Reading the interface between a minibinder and CD69

A tyrosine near the end of a helix marks this site on CD69, a surface protein of activated lymphocytes. Around it lie a helical arginine, aromatic side chains on strands, and loops with accessible backbone.

The target sequence is: MNSEECSITENSSSHLERGQRVGKYNCPGFYENLESFDHHAASCKNEWFSYNGKCYFFSTTTKTWALAQKSCSEDDATLAVIDSEKDMAFLKRYAGGLKHWIGLRNEASQTWKWANGKEFNSWFNVTGSKKCVSLNHTDVASVDCEANLHWICSKASL

The starting binder, 64 residues long, is: NEEGLTPAERHFARQVRRLIRRMQRRLRSMREGEDGPTEEELEQLIEDAPSALEFLIEEYEESQ

A model of the two together, with the target as the first chain:
Amino acid sequence: MNSEECSITENSSSHLERGQRVGKYNCPGFYENLESFDHHAASCKNEWFSYNGKCYFFSTTTKTWALAQKSCSEDDATLAVIDSEKDMAFLKRYAGGLKHWIGLRNEASQTWKWANGKEFNSWFNVTGSKKCVSLNHTDVASVDCEANLHWICSKASL
Amino acid sequence: NEEGLTPAERHFARQVRRLIRRMQRRLRSMREGEDGPTEEELEQLIEDAPSALEFLIEEYEESQ
């Protein structure tokens, strides 16, 4: 069961003796074909997770809300915009115990807006009285926007 | 297409590999600190990975 050893092995003499092991998981051609298919099928980037028509990036470092949003924009994404309870459940499970910024912020006009500019229609509750929103496995809560938290970016996949 | 895997199996394998890479990156990020990872940071990583993996398993089972 050695699927993680299936690195790209573009070697002109690489017709491998592994044909005998086709019934055993043989990796050399598998990952090359799979990766090529994924790129050509407009899949998510290597480090991004695909779910329900979108790509998500979960950071491994921390930043303030504004800096996290800027980081997402460098990949033509925003801090995560969450469209459904199914998407919310996925994000909470992947966030785990660490708080992650999402793309919801209270504007100076006291309205909640998504990072893509849409107003929030209050389909889930946000606890607390701060202006930037984070999530983890257990809750969705507002946090001081200057806190350093992990973050989630989202963009459409296609 | 690789022989022997369905589209759902390929999607599952890809998502598991991405999860492993994310966990490895978290571990490396912890090591960059002067003091290294704390016991609490390591315990959080160990708790988070199974939860994400369980979600991937559930997603695969629902696609069957």

Every structure and binding effect described here is predicted, and nothing has been measured.

The binder meets the target with two helices. The first runs past the target's Phe49, Phe58 and Thr60, and the second covers its Arg93 and Tyr94, the arginine and tyrosine just mentioned. Each mutant of the binder is compared with the baseline, meaning the best design so far.

The Arg22Leu mutant should bind more tightly than the starting design. On the first helix, leucine still rests against the target's Phe49 and Phe58, while the hydrogen bond to the target's Tyr94 backbone passes from Arg22 to the binder's Arg26. An uncharged side chain probably suits these rings better, although a few contacts are lost elsewhere. This mutant becomes the baseline.

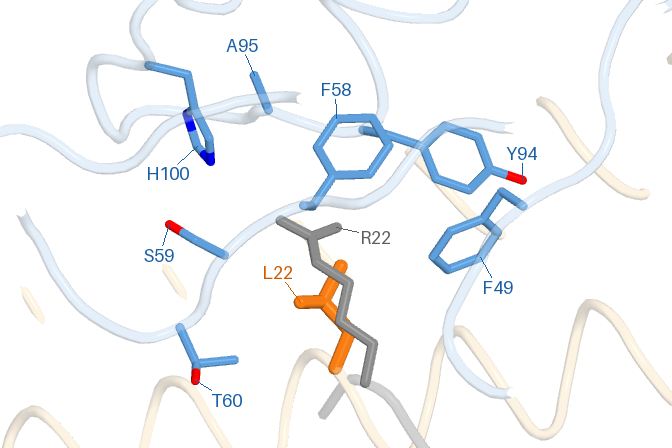
Arg22Leu, with the old side chain gray, the new one orange, and target residues including Phe49, Phe58 and Tyr94 blue. These views use one predicted model apiece and draw its polar contacts as dashes; the text follows the consensus of the predictions, so the two can differ.

For Gln15Asn, the prediction is a possible loss of affinity. The first-helix glutamine lies against the target's Phe49 and hydrogen-bonds to its Ser50 backbone, whereas asparagine only grazes them. The same amide, one carbon shorter, apparently cannot reach. Gln15 stays.

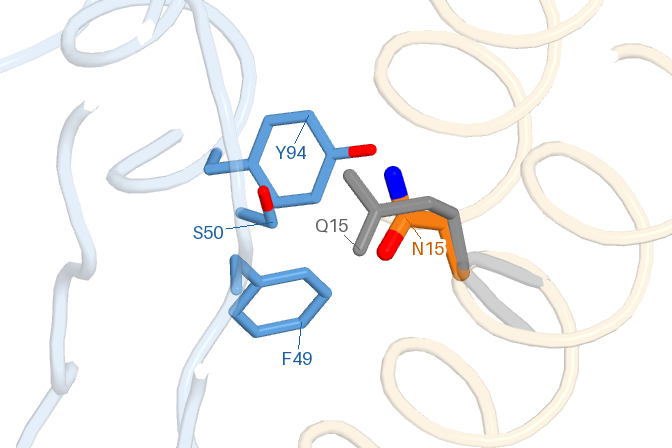
Gln15Asn near the target's Phe49, Ser50 and Tyr94, with the old binder overlaid on the new pose.

With Gln44Ile, predicted affinity holds steady. Isoleucine on the second helix keeps the contact with the target's Gly97 and adds its Leu98, while the binder's Arg26 moves its hydrogen bond from the target's Tyr94 backbone to that of Ser59. The added nonpolar contact brings no clear benefit, and Gln44 stays.

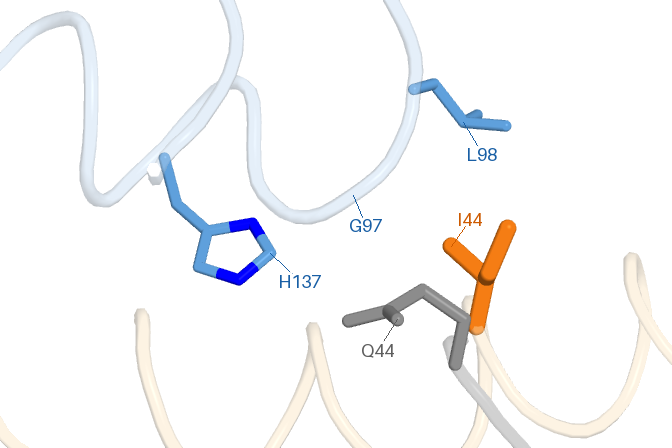
Gln44Ile beside the target's Gly97, Leu98 and His137.

The Arg18Lys mutant should bind more tightly than the baseline. Arginine on the first helix hydrogen-bonds to the target's backbone at Cys44, Lys45 and Trp48. Lysine keeps the Trp48 bond and lies against the target's Glu47 and Phe49 as the binder shifts. Losing bonds does not explain a gain, though the slimmer side chain may allow better seating. Lys18 is carried forward.

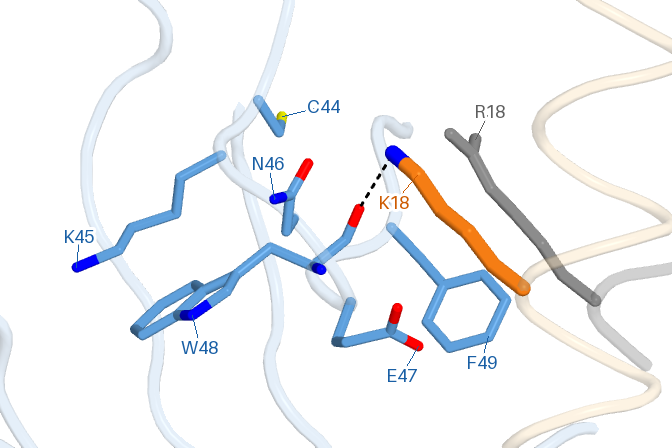
Arg18Lys beside the target's stretch from Cys44 to Phe49.

Leu22Tyr is flagged for a possible gain in predicted affinity. Tyrosine keeps leucine's contacts with the target's Phe49 and Phe58 and extends to its Thr60. The binder resettles, bringing its Arg26 and Ser29 against that threonine but losing the salt bridge from its Arg21 to the target's Glu47. A broad ring plausibly covers this aromatic patch better. Tyr22 joins the baseline.

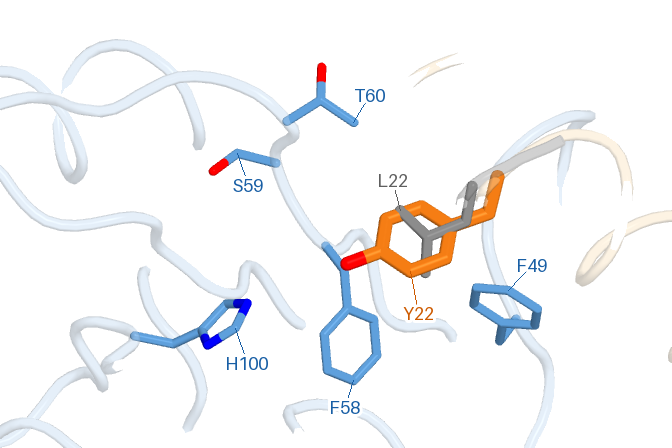
Leu22Tyr with the target's Phe49, Phe58 and Thr60.

With Ala52Asp, predicted affinity falls sharply. The second-helix alanine sits against the target's Tyr94, and the mutant cannot be placed reliably on the target. There is probably neither room nor enough water for a carboxylate so close to the ring. Ala52 stays.

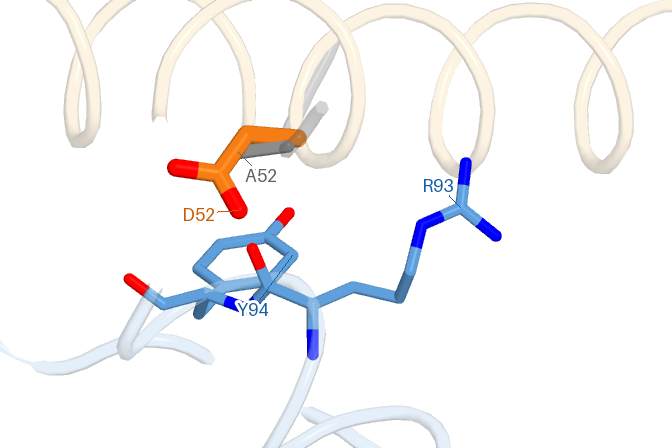
Ala52Asp overlaid on the earlier pose, beside the target's Arg93 and Tyr94.

The Glu58Leu mutant should bind less tightly than the baseline. This second-helix glutamate forms a salt bridge with the target's Arg93, while leucine finds no lasting partner. The binder's Ser51 also loses a hydrogen bond to that arginine's backbone. The polar network here seems to matter, and Glu58 stays.

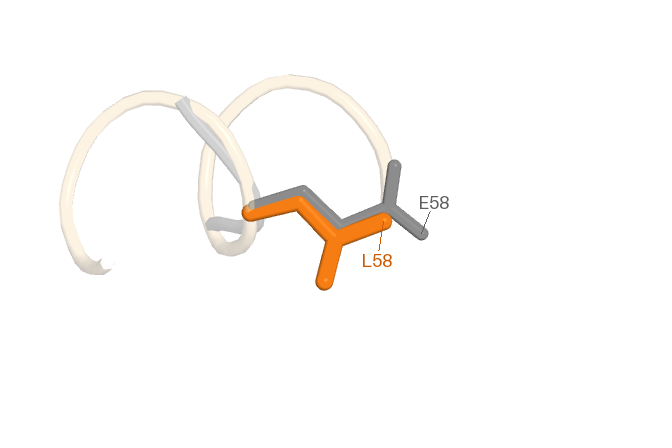
Glu58Leu, with the old binder overlaid on the new pose and no target residue near enough to draw.

For Leu19Phe, the prediction is a possible large loss of affinity. Leucine on the first helix touches the target's Phe49, and phenylalanine touches its Tyr94 as well. The contacts alone do not explain the loss, but the rigid ring may crowd the space between the two aromatics. Leu19 stays.

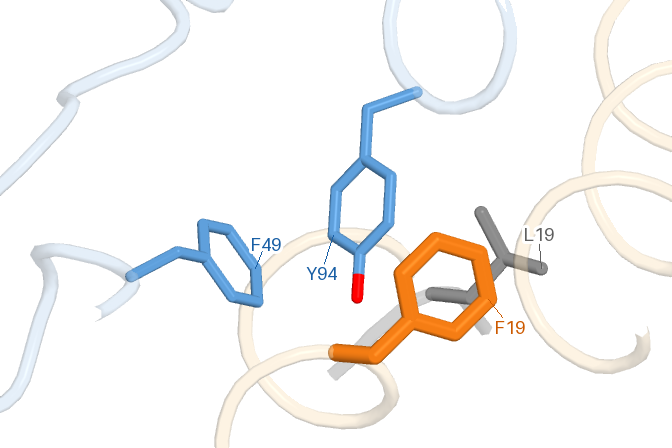
Leu19Phe with the target's Phe49 and Tyr94.

With Leu56Glu, predicted affinity rises. Like leucine, this second-helix glutamate lies against the target's Tyr94, but it also hydrogen-bonds to it, and the binder's Leu19 regains contact with the same tyrosine. Glutamate probably satisfies the hydroxyl while its carbon stem preserves some packing. Glu56 is carried forward.

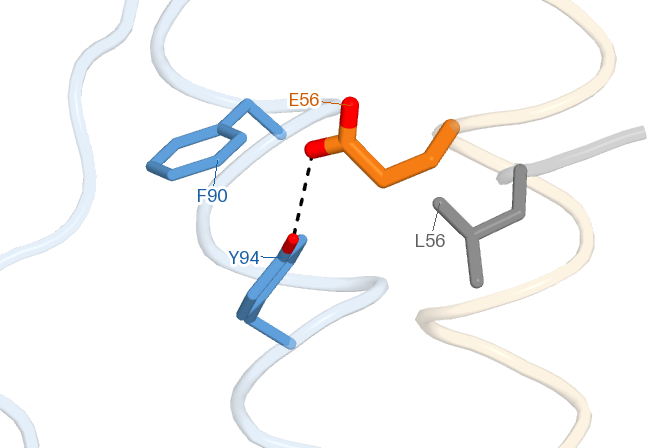
Leu56Glu with the target's Phe90 and Tyr94.

The Ser29Ala mutant should bind far less tightly than the baseline. Serine, late in the first helix, hydrogen-bonds to the target's Thr60 backbone. Without its hydroxyl, no dependable bound arrangement emerges, which suggests that this bond pins the end of the helix. Ser29 stays.

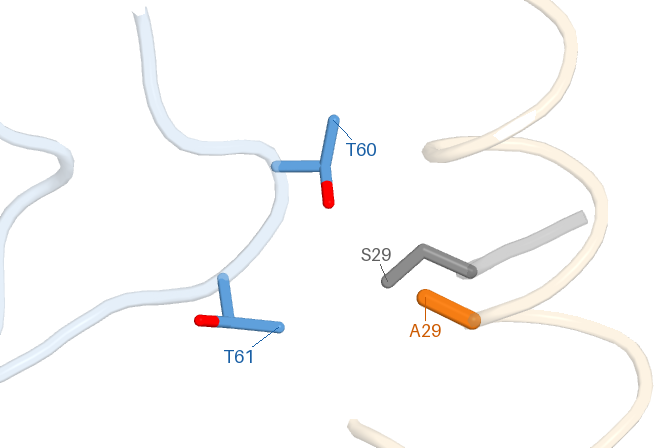
Ser29Ala overlaid on the earlier pose, beside the target's Thr60 and Thr61.

Arg25Thr is flagged for a possible large drop in predicted affinity. The first-helix arginine lies against the target's Glu47, and the mutant's placement is uncertain. Threonine gives up both reach and complementary charge, and its branching suits helices poorly, so several causes are possible. Arg25 stays.

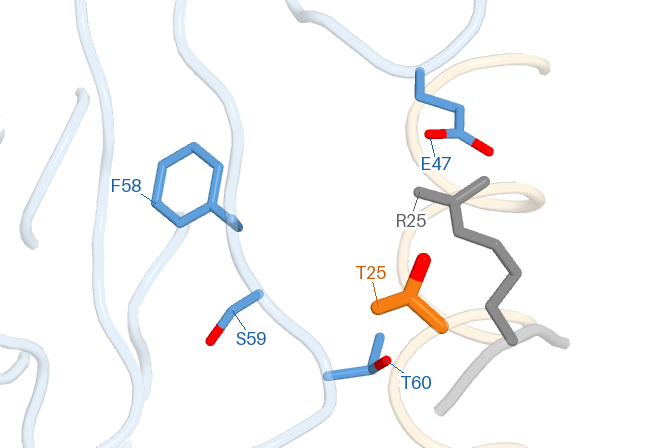
Arg25Thr overlaid on the earlier pose, near the target's Glu47, Phe58 and Thr60.

With Tyr22Leu, predicted affinity falls steeply. Leucine still meets the target's Phe49 and Phe58 but misses its Thr60. The binder shifts, and its Ser29 loses the bond to that threonine. New links from the binder's Arg25 and Arg26 to the target's Glu47 and His100 evidently do not compensate. Tyr22 stays.

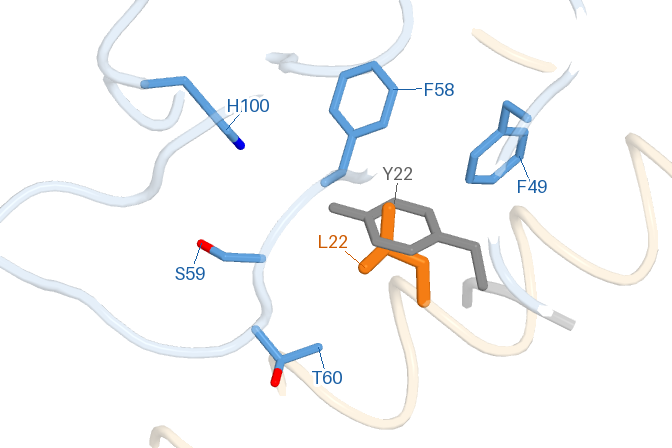
Tyr22Leu with the target's Phe49, Phe58, Thr60 and His100.

The Tyr22Ile mutant should bind much more weakly than the baseline. Where tyrosine spans the target's Phe49, Phe58 and Thr60, isoleucine yields no trustworthy model of the complex. Together with the leucine results, this suggests that the position rewards a ring's shape and reach beyond simple hydrophobicity. Tyr22 stays again.

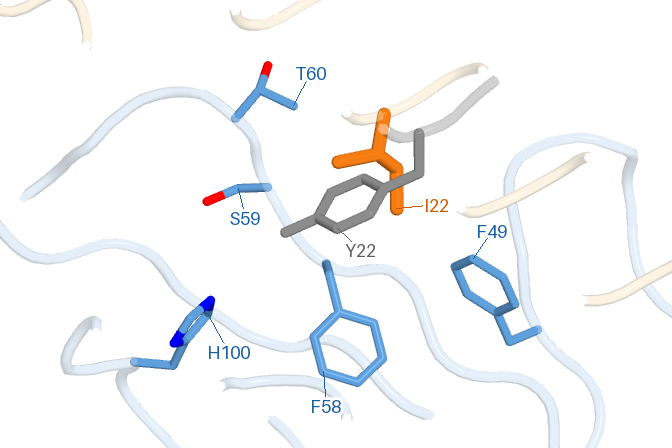
Tyr22Ile overlaid on the earlier pose, with the target's Phe49, Phe58 and Thr60.

For Leu53Phe, the prediction is a possible severe loss of affinity. This second-helix leucine has no persistent contact with the target, yet the mutant cannot be positioned reliably. The interface offers no explanation, though the larger ring may disturb the binder's own packing. Leu53 stays.

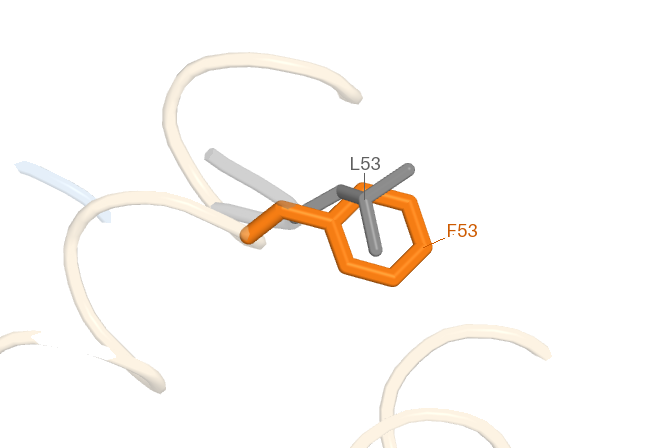
Leu53Phe overlaid on the earlier pose, with no target residue near enough to draw.

With Glu3Asp, predicted affinity is about unchanged. Neither acid holds on to the target from this loop near the binder's start, and the binder's Leu19 slips off the target's Tyr94 at no evident cost. Glu3 stays.

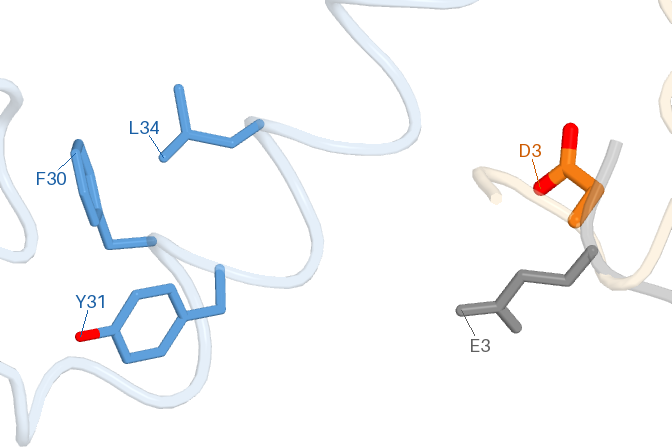
Glu3Asp with the target's Phe30, Tyr31 and Leu34.

The His11Tyr mutant should bind far less tightly than the baseline. Histidine, early in the first helix, rests against the target's Ser50, and with tyrosine the bound arrangement becomes uncertain. The longer side chain may not fit at this edge. His11 stays.

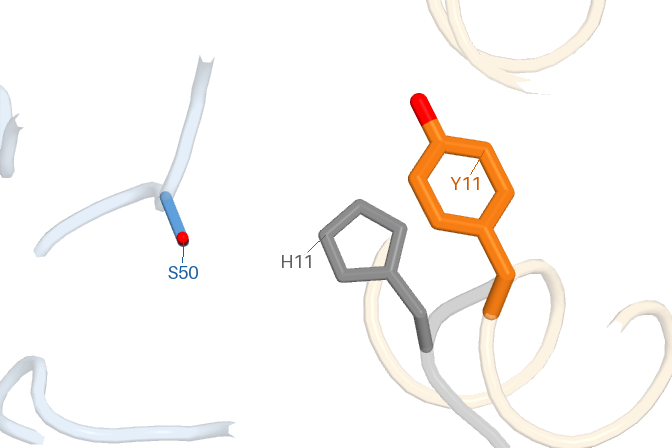
His11Tyr overlaid on the earlier pose, beside the target's Ser50.

Glu59Met is flagged as possibly neutral for predicted affinity. Glutamate on the second helix lies against the target's Tyr51, which methionine only brushes. That contact seems to contribute little, and Glu59 stays.

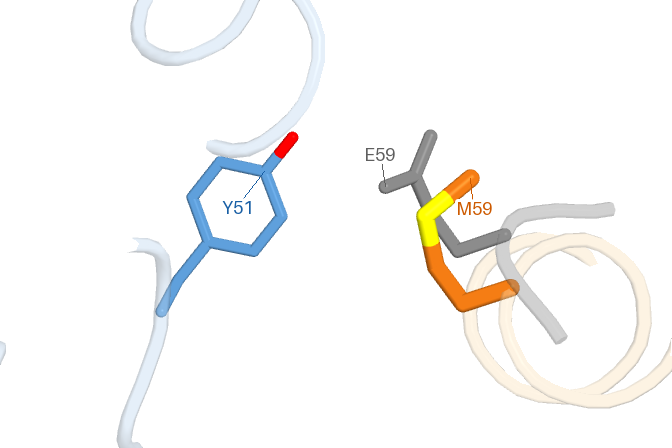
Glu59Met beside the target's Tyr51.

With His11Asp, predicted affinity holds roughly steady. Aspartate gives up histidine's contact with the target's Ser50, so that contact appears dispensable. This makes bulk the likelier reason for tyrosine's poor showing here. The baseline keeps His11.

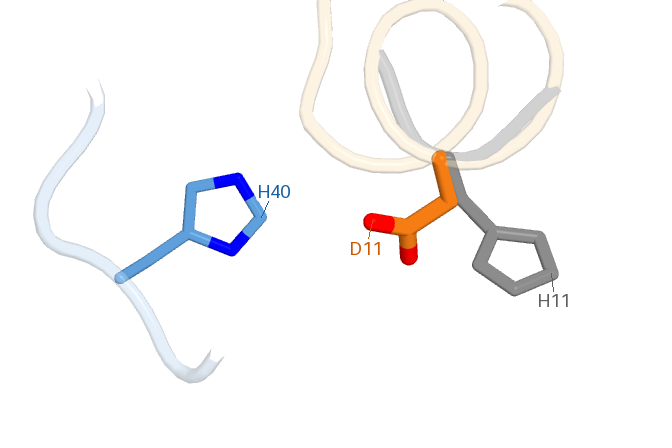
His11Asp near the target's His40, with the old binder overlaid on the new pose.

The Pro50Ile mutant should bind more tightly than the baseline. Neither side chain consistently touches the target, and the binder's Leu19 and Gln44 lose contact with the target's Tyr94 and Leu98, respectively, so contacts do not explain the gain. Replacing proline restores a backbone hydrogen-bond donor and may steady the second helix. Ile50 is kept.

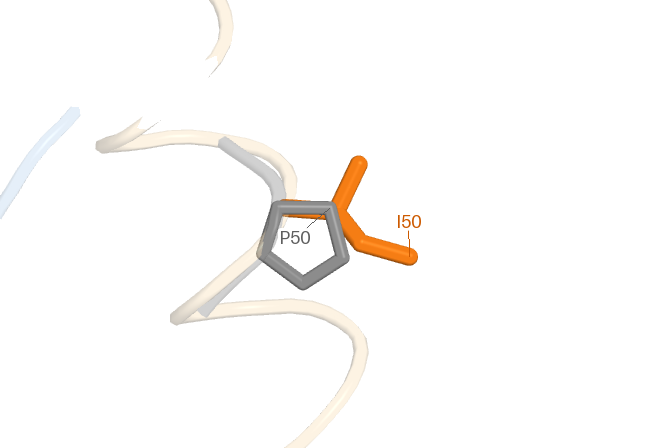
Pro50Ile, with no target residue near enough to draw.

The best design overall carries Arg18Lys/Arg22Tyr/Pro50Ile/Leu56Glu. It is predicted to bind far better than the starting design, and its interface is modelled with confidence.

Its sequence is: NEEGLTPAERHFARQVRKLIRYMQRRLRSMREGEDGPTEEELEQLIEDAISALEFEIEEYEESQ

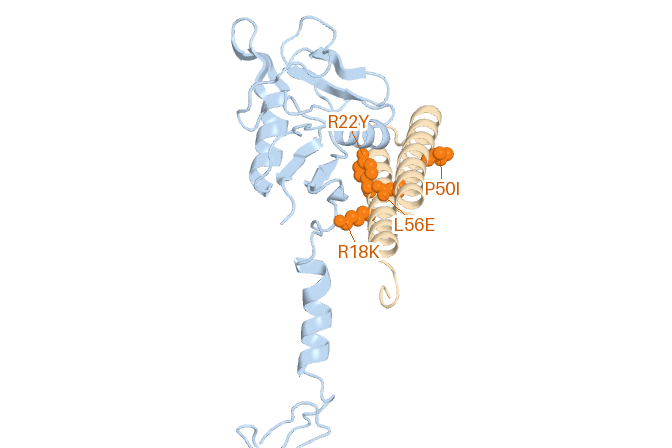
The final complex, with the target pale blue, the binder pale orange, and the side chains of Arg18Lys/Arg22Tyr/Pro50Ile/Leu56Glu as orange spheres.

On the binder's first helix, the predictions favor tyrosine at 22 to span the target's Phe49, Phe58 and Thr60, with a moderately sized leucine at 19 beside it. Around these they favor polar side chains that reach the target's backbone: the binder's Gln15 to Ser50, its Lys18 to Lys45 and Trp48, and its Ser29 to Thr60. A long, positive side chain at 25 appears to suit the target's Glu47.

On the second helix, they favor a small alanine at 52 and a hydrogen-bonding glutamate at 56 against the target's Tyr94, an acid at 58 for its Arg93, and isoleucine over proline at 50. The binder's Ser51, Glu54 and Phe55 also engage that arginine, though no mutant tests them. The predictions argue against extra bulk at binder positions 11, 19 and 53, an acid at 52, aliphatic replacements for Tyr22, and shorter side chains at 15, 25 and 29.